# Reading the interface between a minibinder and a phage protein

The starting design was a 66-residue minibinder that laid two helices against a PhiE125 gp8 family phage protein from Sphingobium.

Target sequence: MAEPITLDQAKAQLRVDGDDDNEVIASAIVAARGWVERYTGLILTRRQVRETIPQFGHRLRAWPVISVDGVTFLDHARASQSLSVGSFVPDLMGRPARLLADRWPRQAAGSKIEVLMTAGFEDADAINDYAPPIMQAIRQLVASFYHDRETGGIAGDAEEAAKDLCRSYRNWAV

Starting binder sequence: SPFADVLRSVIEISKAAGKNRGYNEQGQAILKRIQQIVKARDFEPELKAELDRLLKELQETLDANA

The predicted pose of the binder on its target:
Amino acid sequence: MAEPITLDQAKAQLRVDGDDDNEVIASAIVAARGWVERYTGLILTRRQVRETIPQFGHRLRAWPVISVDGVTFLDHARASQSLSVGSFVPDLMGRPARLLADRWPRQAAGSKIEVLMTAGFEDADAINDYAPPIMQAIRQLVASFYHDRETGGIAGDAEEAAKDLCRSYRNWAV
Amino acid sequence: SPFADVLRSVIEISKAAGKNRGYNEQGQAILKRIQQIVKARDFEPELKAELDRLLKELQETLDANA
């Protein structure tokens, strides 16, 4: 299961017994994960993600980064190039992650660099090992997204509670 | 050298973290990457010797945490 919490776990928390709301609850899980990822920069389902940065060595937002799968940039002549594997090392264990090298190629003025990564926690246990409050925020947001669909309003205090749970895990450098 | 600096940092973090699956996974990736760099590039002899020493220490640290 790629999502931080399963459909059955969400149904148990919401005290939903039937299958009538399965699609709604699944959508709430995706929404909750998306909200936390946008707020923190954490990747909660291991997947390939792409990020643009203004220059080599700039801090990456995604965390945890497992591998850097490719780095592409425009050179001085504005031709698309890729960094060779041997030209840099990803500094993955600090947060924020970033690329380090003894020397960078020239980048076209004003261009951006694309970094393709495999990032994310392996499973919910890995998320809980790193940051138990993140899983609590997911559960609360799932409940909020589920109930708001039925009552017609989003609770601002639910969003603020999620921010309180997640604030310490934000990548402020991004 | 940024390669030596990364190795020192990874060794320090790995020793402090101990048996942590996520950090061990990241440490193995960095170890493999720098081994490939050292194999593929000509470094000055003193730097290469330092990189080889740090690579060995990192491998031992990760093995102990496995």
């Amino acid at each position: 299961m790629a999502e931080p919490i399963t459909l059955d776990q969400a149904k148990a928390q919401l005290r939903v017994d039937g299958d009538d709301d399965n699609e709604v609850i699944a959508s709430a899980i995706v929404a909750a994960r998306g909200w936390v990822e946008r707020y923190t920069g954490l990747i909660l389902t291991r997947r390939q993600v792409r990020e643009t940065i203004p220059q080599f060595g700039h801090r990456l937002r995604a965390w945890p980064v497992i591998s850097v799968d490719g780095v592409t940039f425009l050179d001085h002549a504005r031709a698309s190039q890729s960094l060779s594997v041997g030209s840099f090392v990803p500094d993955l264990m600090g947060r924020p992650a970033r690329l380090l090298a003894d020397r960078w190629p020239r980048q076209a003025a004003g261009s951006k660099i694309e970094v393709l990564m495999t990032a994310g926690f392996e499973d919910a246990d890995a998320i809980n090992d790193y940051a138990p409050p993140i899983m609590q925020a997911i559960r609360q947001l799932v409940a909020s997204f589920y109930h708001d669909r039925e009552t017609g309003g989003i609770a601002g205090d639910a969003e603020e509670a999620a921010k309180d749970l997640c604030r310490s895990y934000r990548n402020w450098a991004v | 050298s940024p390669f030596a600096d990364v190795l020192r940092s990874v060794i320090e973090i790995s020793k402090a973290a101990g048996k942590n699956r996520g950090y061990n996974e990241q440490g193995q990736a960095i170890l493999k990457r720098i081994q490939q760099i050292v194999k593929a590039r000509d470094f000055e002899p003193e730097l290469k010797a330092e990189l080889d020493r740090l690579l060995k220490e990192l491998q031992e640290t990760l093995d102990a945490n496995a």

All structures and effects on binding described here were computed by prediction, and none was measured in a laboratory.

On binder helix 1, P2, F3 and V6 covered a patch formed by target F88, V89 and L100 through D102. Binder V10 and I13 gathered around the target's loop residue M93, together with Y23, Q26 and I30 from helix 2. Binder Q26 and R33 hydrogen-bonded to the target backbone. Salt bridges joined binder R21 to target E122 and D123, binder E25 to target R46, and binder R41 to target D102.

Each mutant was made from, and compared with, the best design up to that point, called the baseline.

## 1. Y23W

Y23W was expected to weaken binding severely. The tyrosine on binder helix 2 had rested against target M93, but with tryptophan the binder could not be placed reliably. The larger ring may have fitted poorly in these surroundings, although there were no new contacts to confirm this.

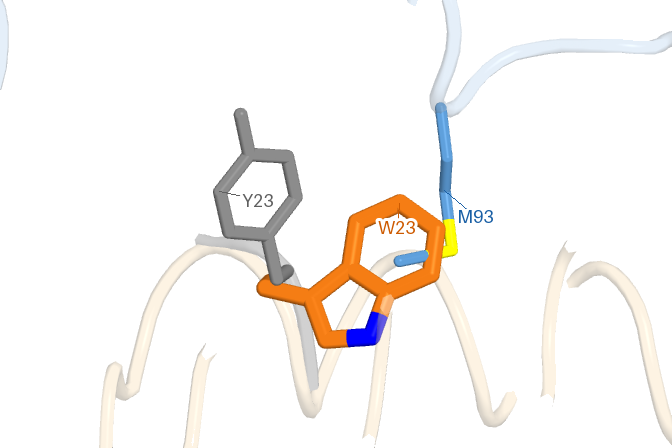
Y23W beside target M93, with the mutant laid onto the earlier pose, the old side chain in gray, the new one in orange and the target in blue. In every panel, a dashed line is a polar contact in that particular model; the text counts only contacts that most of the models share.

## 2. I34S

The I34S mutant's predicted affinity was higher than the baseline's. Isoleucine on helix 2 had packed against target V89, a strand residue that serine only grazed. Binder I37 now reached V89, and binder I30 took over from Q26 in packing against target L92. A smaller side chain plausibly let the helix settle more comfortably. I34S was carried forward.

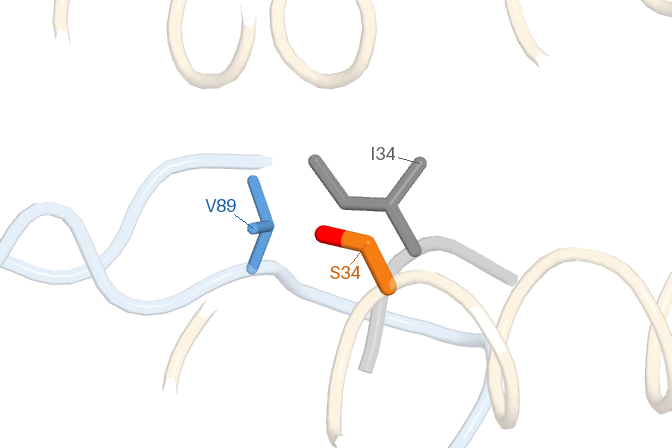
I34S next to target V89.

## 3. V6L+R21V

With V6L+R21V included, the binder was predicted to fall far short of the baseline. V6 on helix 1 had touched target V89 and D91, while R21 on helix 2 had paired with target E122 and D123. No dependable arrangement emerged for the mutant. Crowding by leucine or loss of the salt bridges could have been responsible, but neither mutation was tried alone.

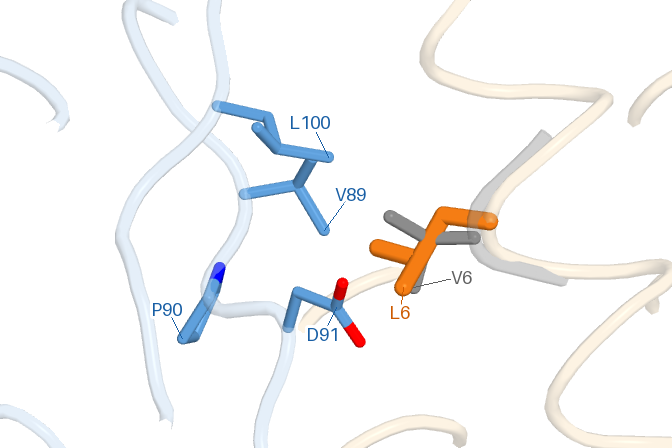
V6L laid onto the earlier pose, near target V89, P90, D91 and L100.

## 4. R41Q

For R41Q, the computed verdict was a greatly impaired binder. From a binder loop, R41 had formed a salt bridge with target D102 and had lain against target G86, hydrogen-bonding to its backbone. The mutant's position was uncertain. Glutamine can donate hydrogen bonds but is shorter and neutral, which suggested that charge or reach mattered here.

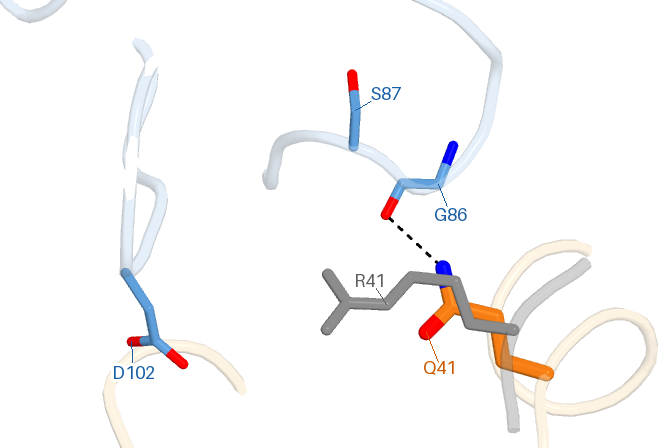
R41Q with target G86, S87 and D102.

## 5. Y23W

Introduced again, now into the binder carrying S34, Y23W gave a badly compromised predicted affinity. Tyrosine had still leaned on target M93, and tryptophan again left no trustworthy complex. The serine farther along helix 2 had evidently not made the larger ring acceptable.

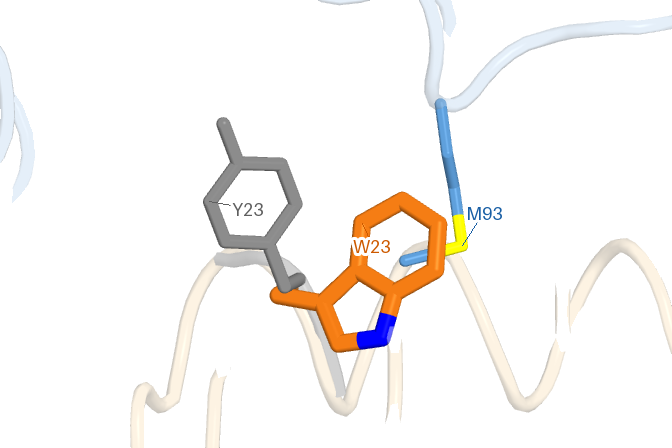
Y23W superimposed on the earlier pose, beside target M93.

## 6. Q36W

The binder bearing Q36W was modelled to engage the target less tightly than the baseline did. Glutamine on helix 2 had only brushed target V85, whereas tryptophan packed against it, and binder P2 gained target L100. However, binder I30 lost target L92 and binder I37 lost target V89. Both contacts had arrived with I34S, so the bulky ring may have undone that adjustment.

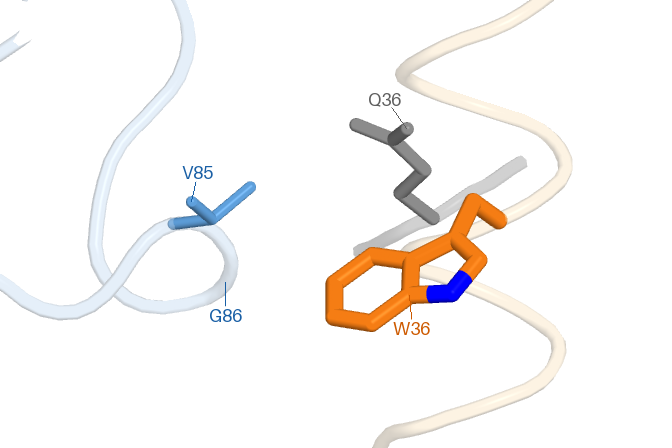
Q36W alongside target V85 and G86.

## 7. R41E

R41E was expected to reduce binding sharply. It put a negative charge where the binder's loop arginine had met target D102 and the backbone of G86, and no credible binding position remained. Repulsion from the aspartate was plausible, but neutral glutamine had also fared badly, so losing arginine may have been enough.

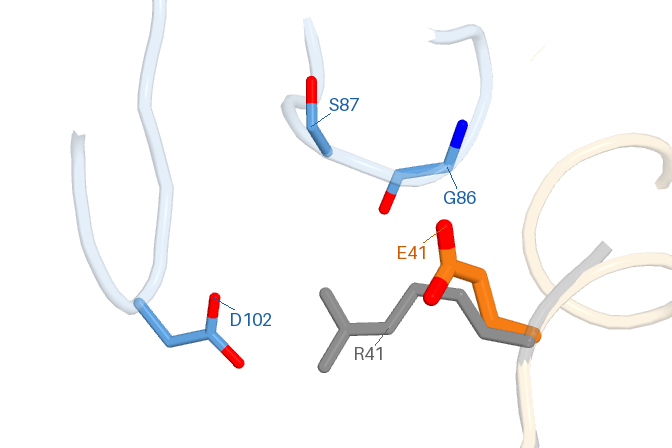
R41E overlaid on the earlier pose, with target G86, S87 and D102.

## 8. P2M

The P2M mutant's computed affinity was far below the baseline's. Proline at the start of helix 1 had sat against target A101 and D102, and methionine left the docking unresolved. Proline's compact ring restricts the backbone, so a long, flexible replacement may have disturbed both local shape and packing.

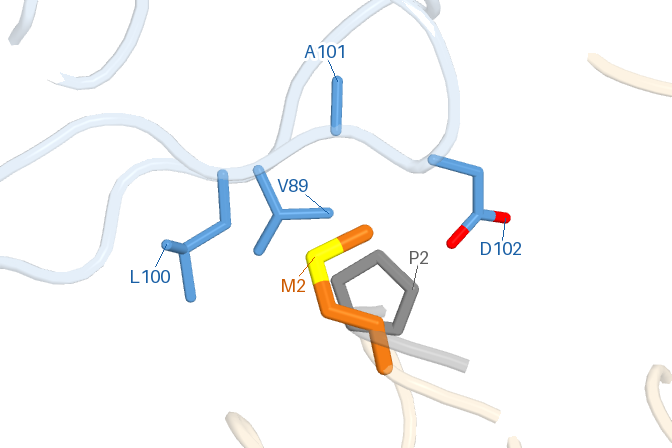
P2M near target V89, L100, A101 and D102.

## 9. R33G+R41E

Carrying R33G+R41E, the binder was predicted to underperform the baseline by a wide margin. R33 on helix 2 had bonded to the backbone of target V85 and lain across V85, F88 and P90, while binder R41 had paired with target D102. The mutant had no convincing placement. Because R41E was already very damaging alone, this pair revealed little about R33G.

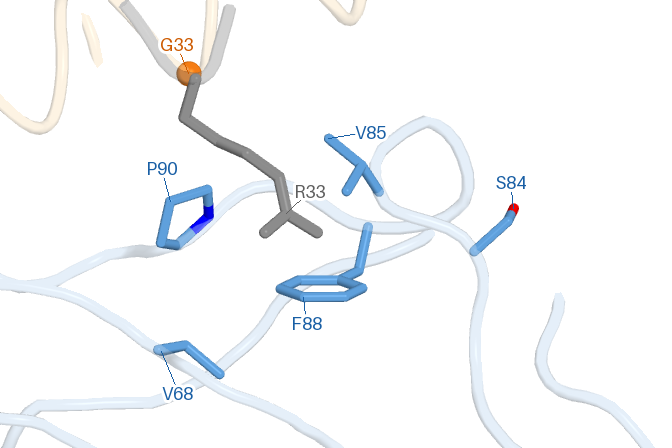
R33G in the double mutant, with target S84, V85, F88 and P90.

## 10. I37R

The prediction for I37R was a roughly equivalent binder. Isoleucine on helix 2 had contacted target V85, G86 and V89, but arginine formed a salt bridge with target D164, and the binder sat differently. The similar result therefore did not show that arginine suited the original site. The baseline kept I37.

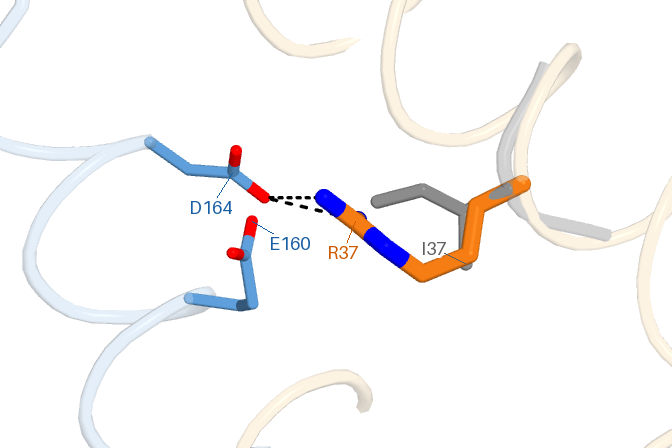
I37R near target E160 and D164, with the old binder laid onto the new pose.

## 11. R33G

On its own, R33G gave a severely reduced modelled affinity. Glycine removed the side chain that had bonded to target V85 and covered V85, F88 and P90, and the binder's location became unclear. Arginine's long aliphatic stem and polar tip probably both contributed, and glycine may also have loosened helix 2.

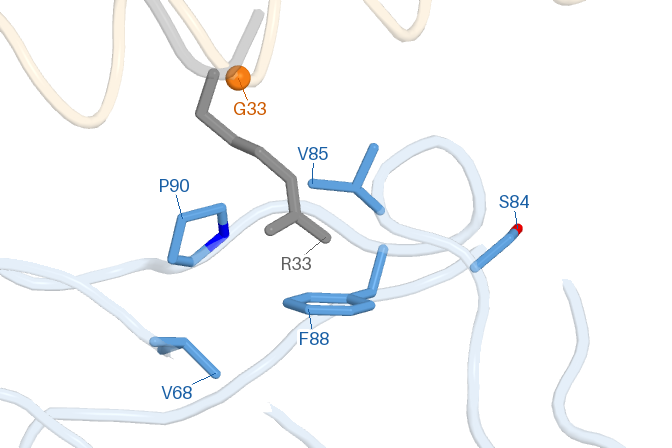
R33G alone, with target S84, V85, F88 and P90.

## 12. Q26L

The binder bearing Q26L was predicted to hold the target far more tightly than the baseline did. Glutamine on helix 2 had hydrogen-bonded to the backbone of target V65 and L92. Leucine gave up those bonds, kept contact with target M93 and added W63. Elsewhere, binder R33 gained a bond to the backbone of target F88, while binder V6 and I30 lost target D91 and M93, respectively.

Burying a hydrophobic side chain against tryptophan and methionine was apparently worth more than the polar contacts it replaced. Q26L joined I34S in the baseline.

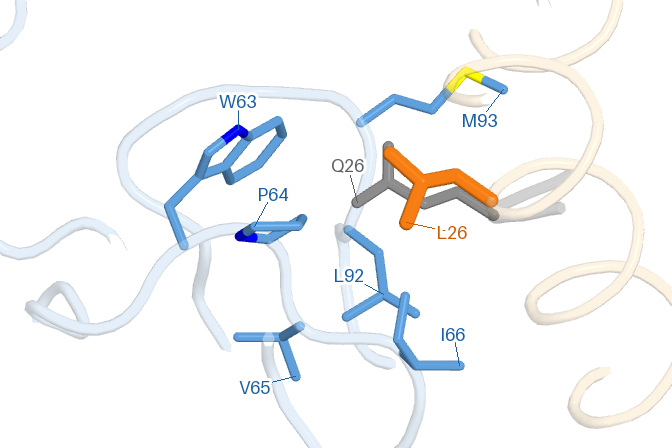
Q26L among target W63, P64, V65, L92 and M93.

## 13. F3R

F3R was expected to weaken binding greatly. The phenylalanine on helix 1 had nestled against target S87, F88 and V89, and arginine yielded no reliable complex. This patch probably suited an aromatic ring better than a charge that is costly to bury, even with target D102 nearby.

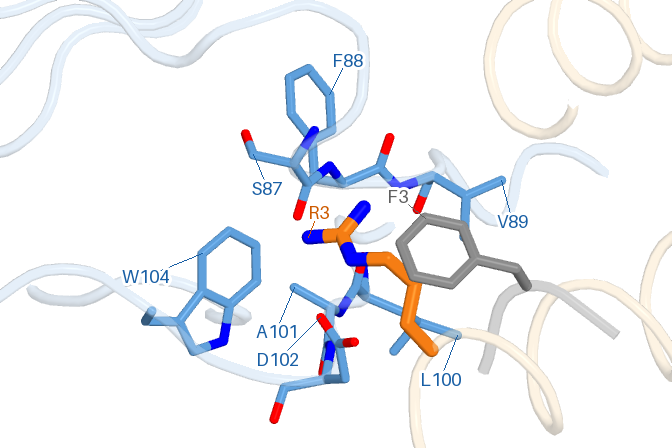
F3R laid onto the earlier pose, near target S87, F88, V89 and D102.

## 14. I30V+I37W

Predicted affinity for I30V+I37W was much lower than the baseline's. On helix 2, valine preserved position 30's contact with target L92. Tryptophan kept position 37's contacts with target G86 and V89, added S87 and F88, and bonded to the G86 backbone.

Helix 1 changed partners, however. Binder P2 lost target A101 and D102, binder F3 traded target F88 for L100 and A101, and binder V6 regained target D91. The large ring may have displaced that helix, but its effect could not be separated from valine's.

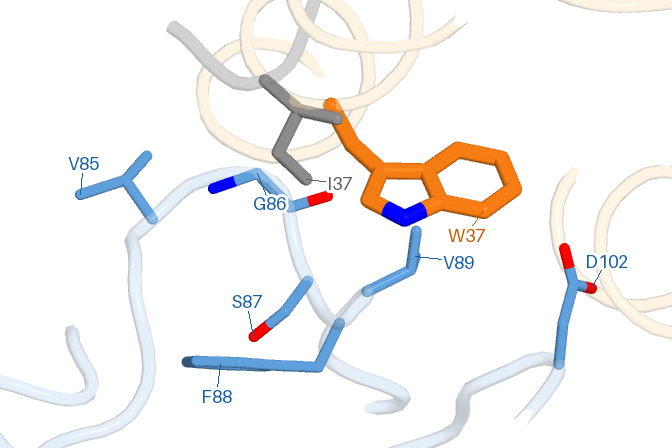
I37W with target G86, S87, F88 and V89.

## 15. E25F

With E25F in place, the binder was predicted to trail the baseline badly. Glutamate on helix 2 had formed a salt bridge with target R46, despite lying near the like-charged target E122. Phenylalanine instead packed against target P64, I66, F121, E122 and A126.

Binder P2, V6 and N20 also gained contacts, but binder F3 lost target F88, binder R33 lost its bond to that residue, and binder I37 lost target G86. The added packing seemingly could not repay these losses and the missing salt bridge.

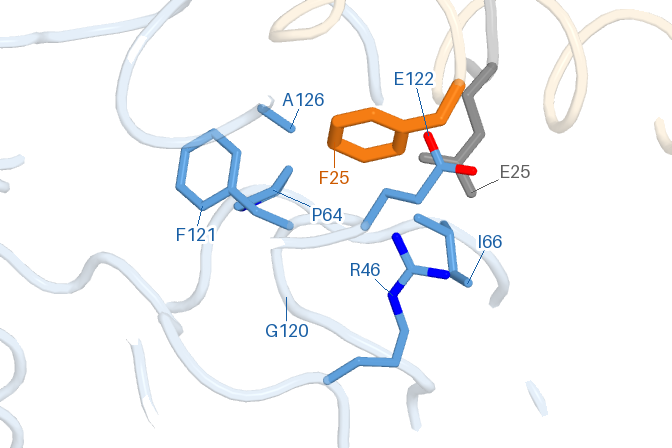
E25F amid target R46, P64, I66, F121, E122 and A126.

## 16. V6Y

V6Y was computed to be a much poorer binder. Valine on helix 1 had fitted against target V89, and with tyrosine no bound arrangement could be trusted. Limited room against the target strand was a reasonable inference, consistent with the earlier double mutant containing V6L.

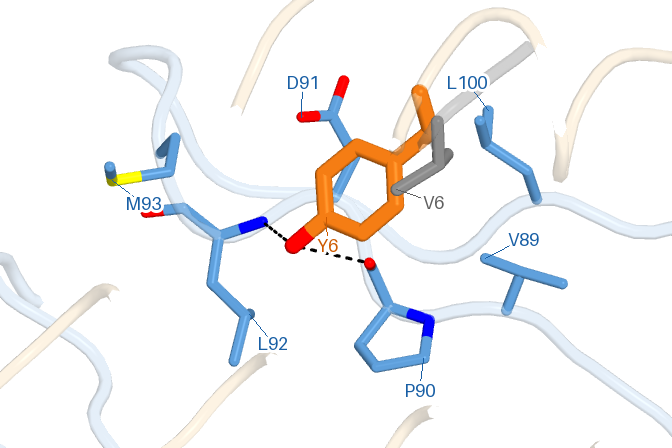
V6Y beside target V89, D91, M93 and L100.

## 17. I30Q

Introducing I30Q improved the predicted affinity. Isoleucine on helix 2 had packed against target L92, whereas glutamine hydrogen-bonded to the backbone of target P90 and L92. Binder F3, V6 and L26 also gained contacts with target D102, D91 and P64, respectively. An amide can both donate and accept hydrogen bonds, which probably suited this accessible stretch of backbone. I30Q was kept alongside Q26L and I34S.

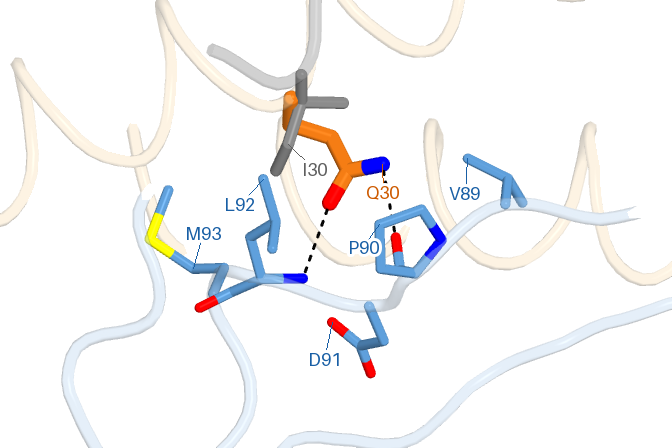
I30Q along target V89, P90, D91, L92 and M93.

## 18. R33L+I37Q

The R33L+I37Q binder was modelled to grip the target far less tightly than the baseline did. On helix 2, R33 had bonded to the backbone of target V85 and F88 and covered V85, V89 and P90; leucine retained only P90. Position 37 exchanged contact with target G86 for a bond to the F88 backbone and packing against V89, while binder F3 lost target D102. Losing arginine was a plausible cause given R33G, but I37Q may have contributed.

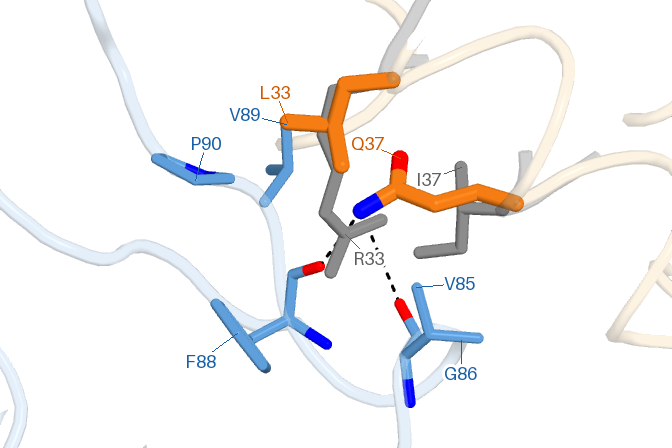
R33L+I37Q with target V85, G86, F88, V89 and P90.

## 19. G22F+Y23W

G22F+Y23W was expected to improve binding. Glycine on helix 2 had made no consistent contact, whereas phenylalanine reached target W63, P64, F121, A126 and Y130. Tryptophan kept position 23's contact with target M93 and added W63 and Y130. Binder N20 also bonded to the backbone of target D129, and binder L26 gained target L92.

The two rings appeared to cover a shared hydrophobic surface. Y23W alone had fared badly, but those mutants lacked L26 and Q30 as well as F22. Any of these might have accommodated the tryptophan, or the pair might have improved despite it. Both mutations were retained.

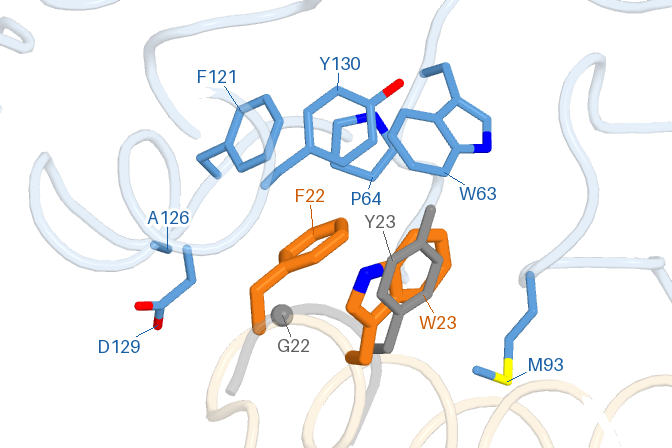
G22F+Y23W with target W63, P64, M93, F121, A126 and Y130.

## What this target wants from a binder

The best design overall carried G22F+Y23W+Q26L+I30Q+I34S. It was predicted to bind far better than the start, with a confidently modelled interface.

Final binder sequence: SPFADVLRSVIEISKAAGKNRFWNELGQAQLKRSQQIVKARDFEPELKAELDRLLKELQETLDANA

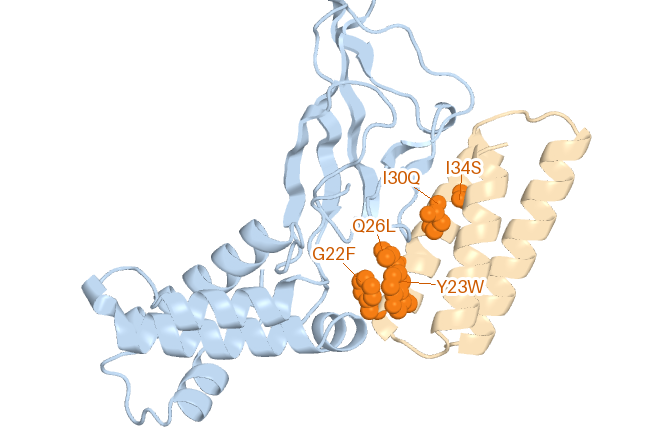
The whole final complex, with the target in pale blue, the binder in pale orange and the side chains that differ from the start as orange spheres.

The predictions favored hydrophobic coverage around target W63 and M93, supplied by leucine at binder position 26 and, in the final setting, the aromatic pair F22 and W23. Along the target backbone from V85 to L92, they favored side chains able to hydrogen-bond, namely binder Q30 and R33, with a small serine at position 34. Glutamine was thus better removed at position 26 and better added one helical turn away, apparently because the two positions faced different chemistry.

The predictions also favored keeping binder E25 and R41 opposite target R46 and D102. On binder helix 1, they preferred proline at position 2, phenylalanine at 3 and a compact valine at 6.

They disfavored removing those charges or R33, placing arginine at binder position 3, putting large rings at 6, 25 or 36, and adding W23 alone to the early designs. The evidence for keeping binder R21 and I37 was less direct, since it came from paired mutations or a changed pose. Several bulky replacements gained local contacts yet lowered predicted affinity, so new packing had to be weighed against what the rest of the interface lost.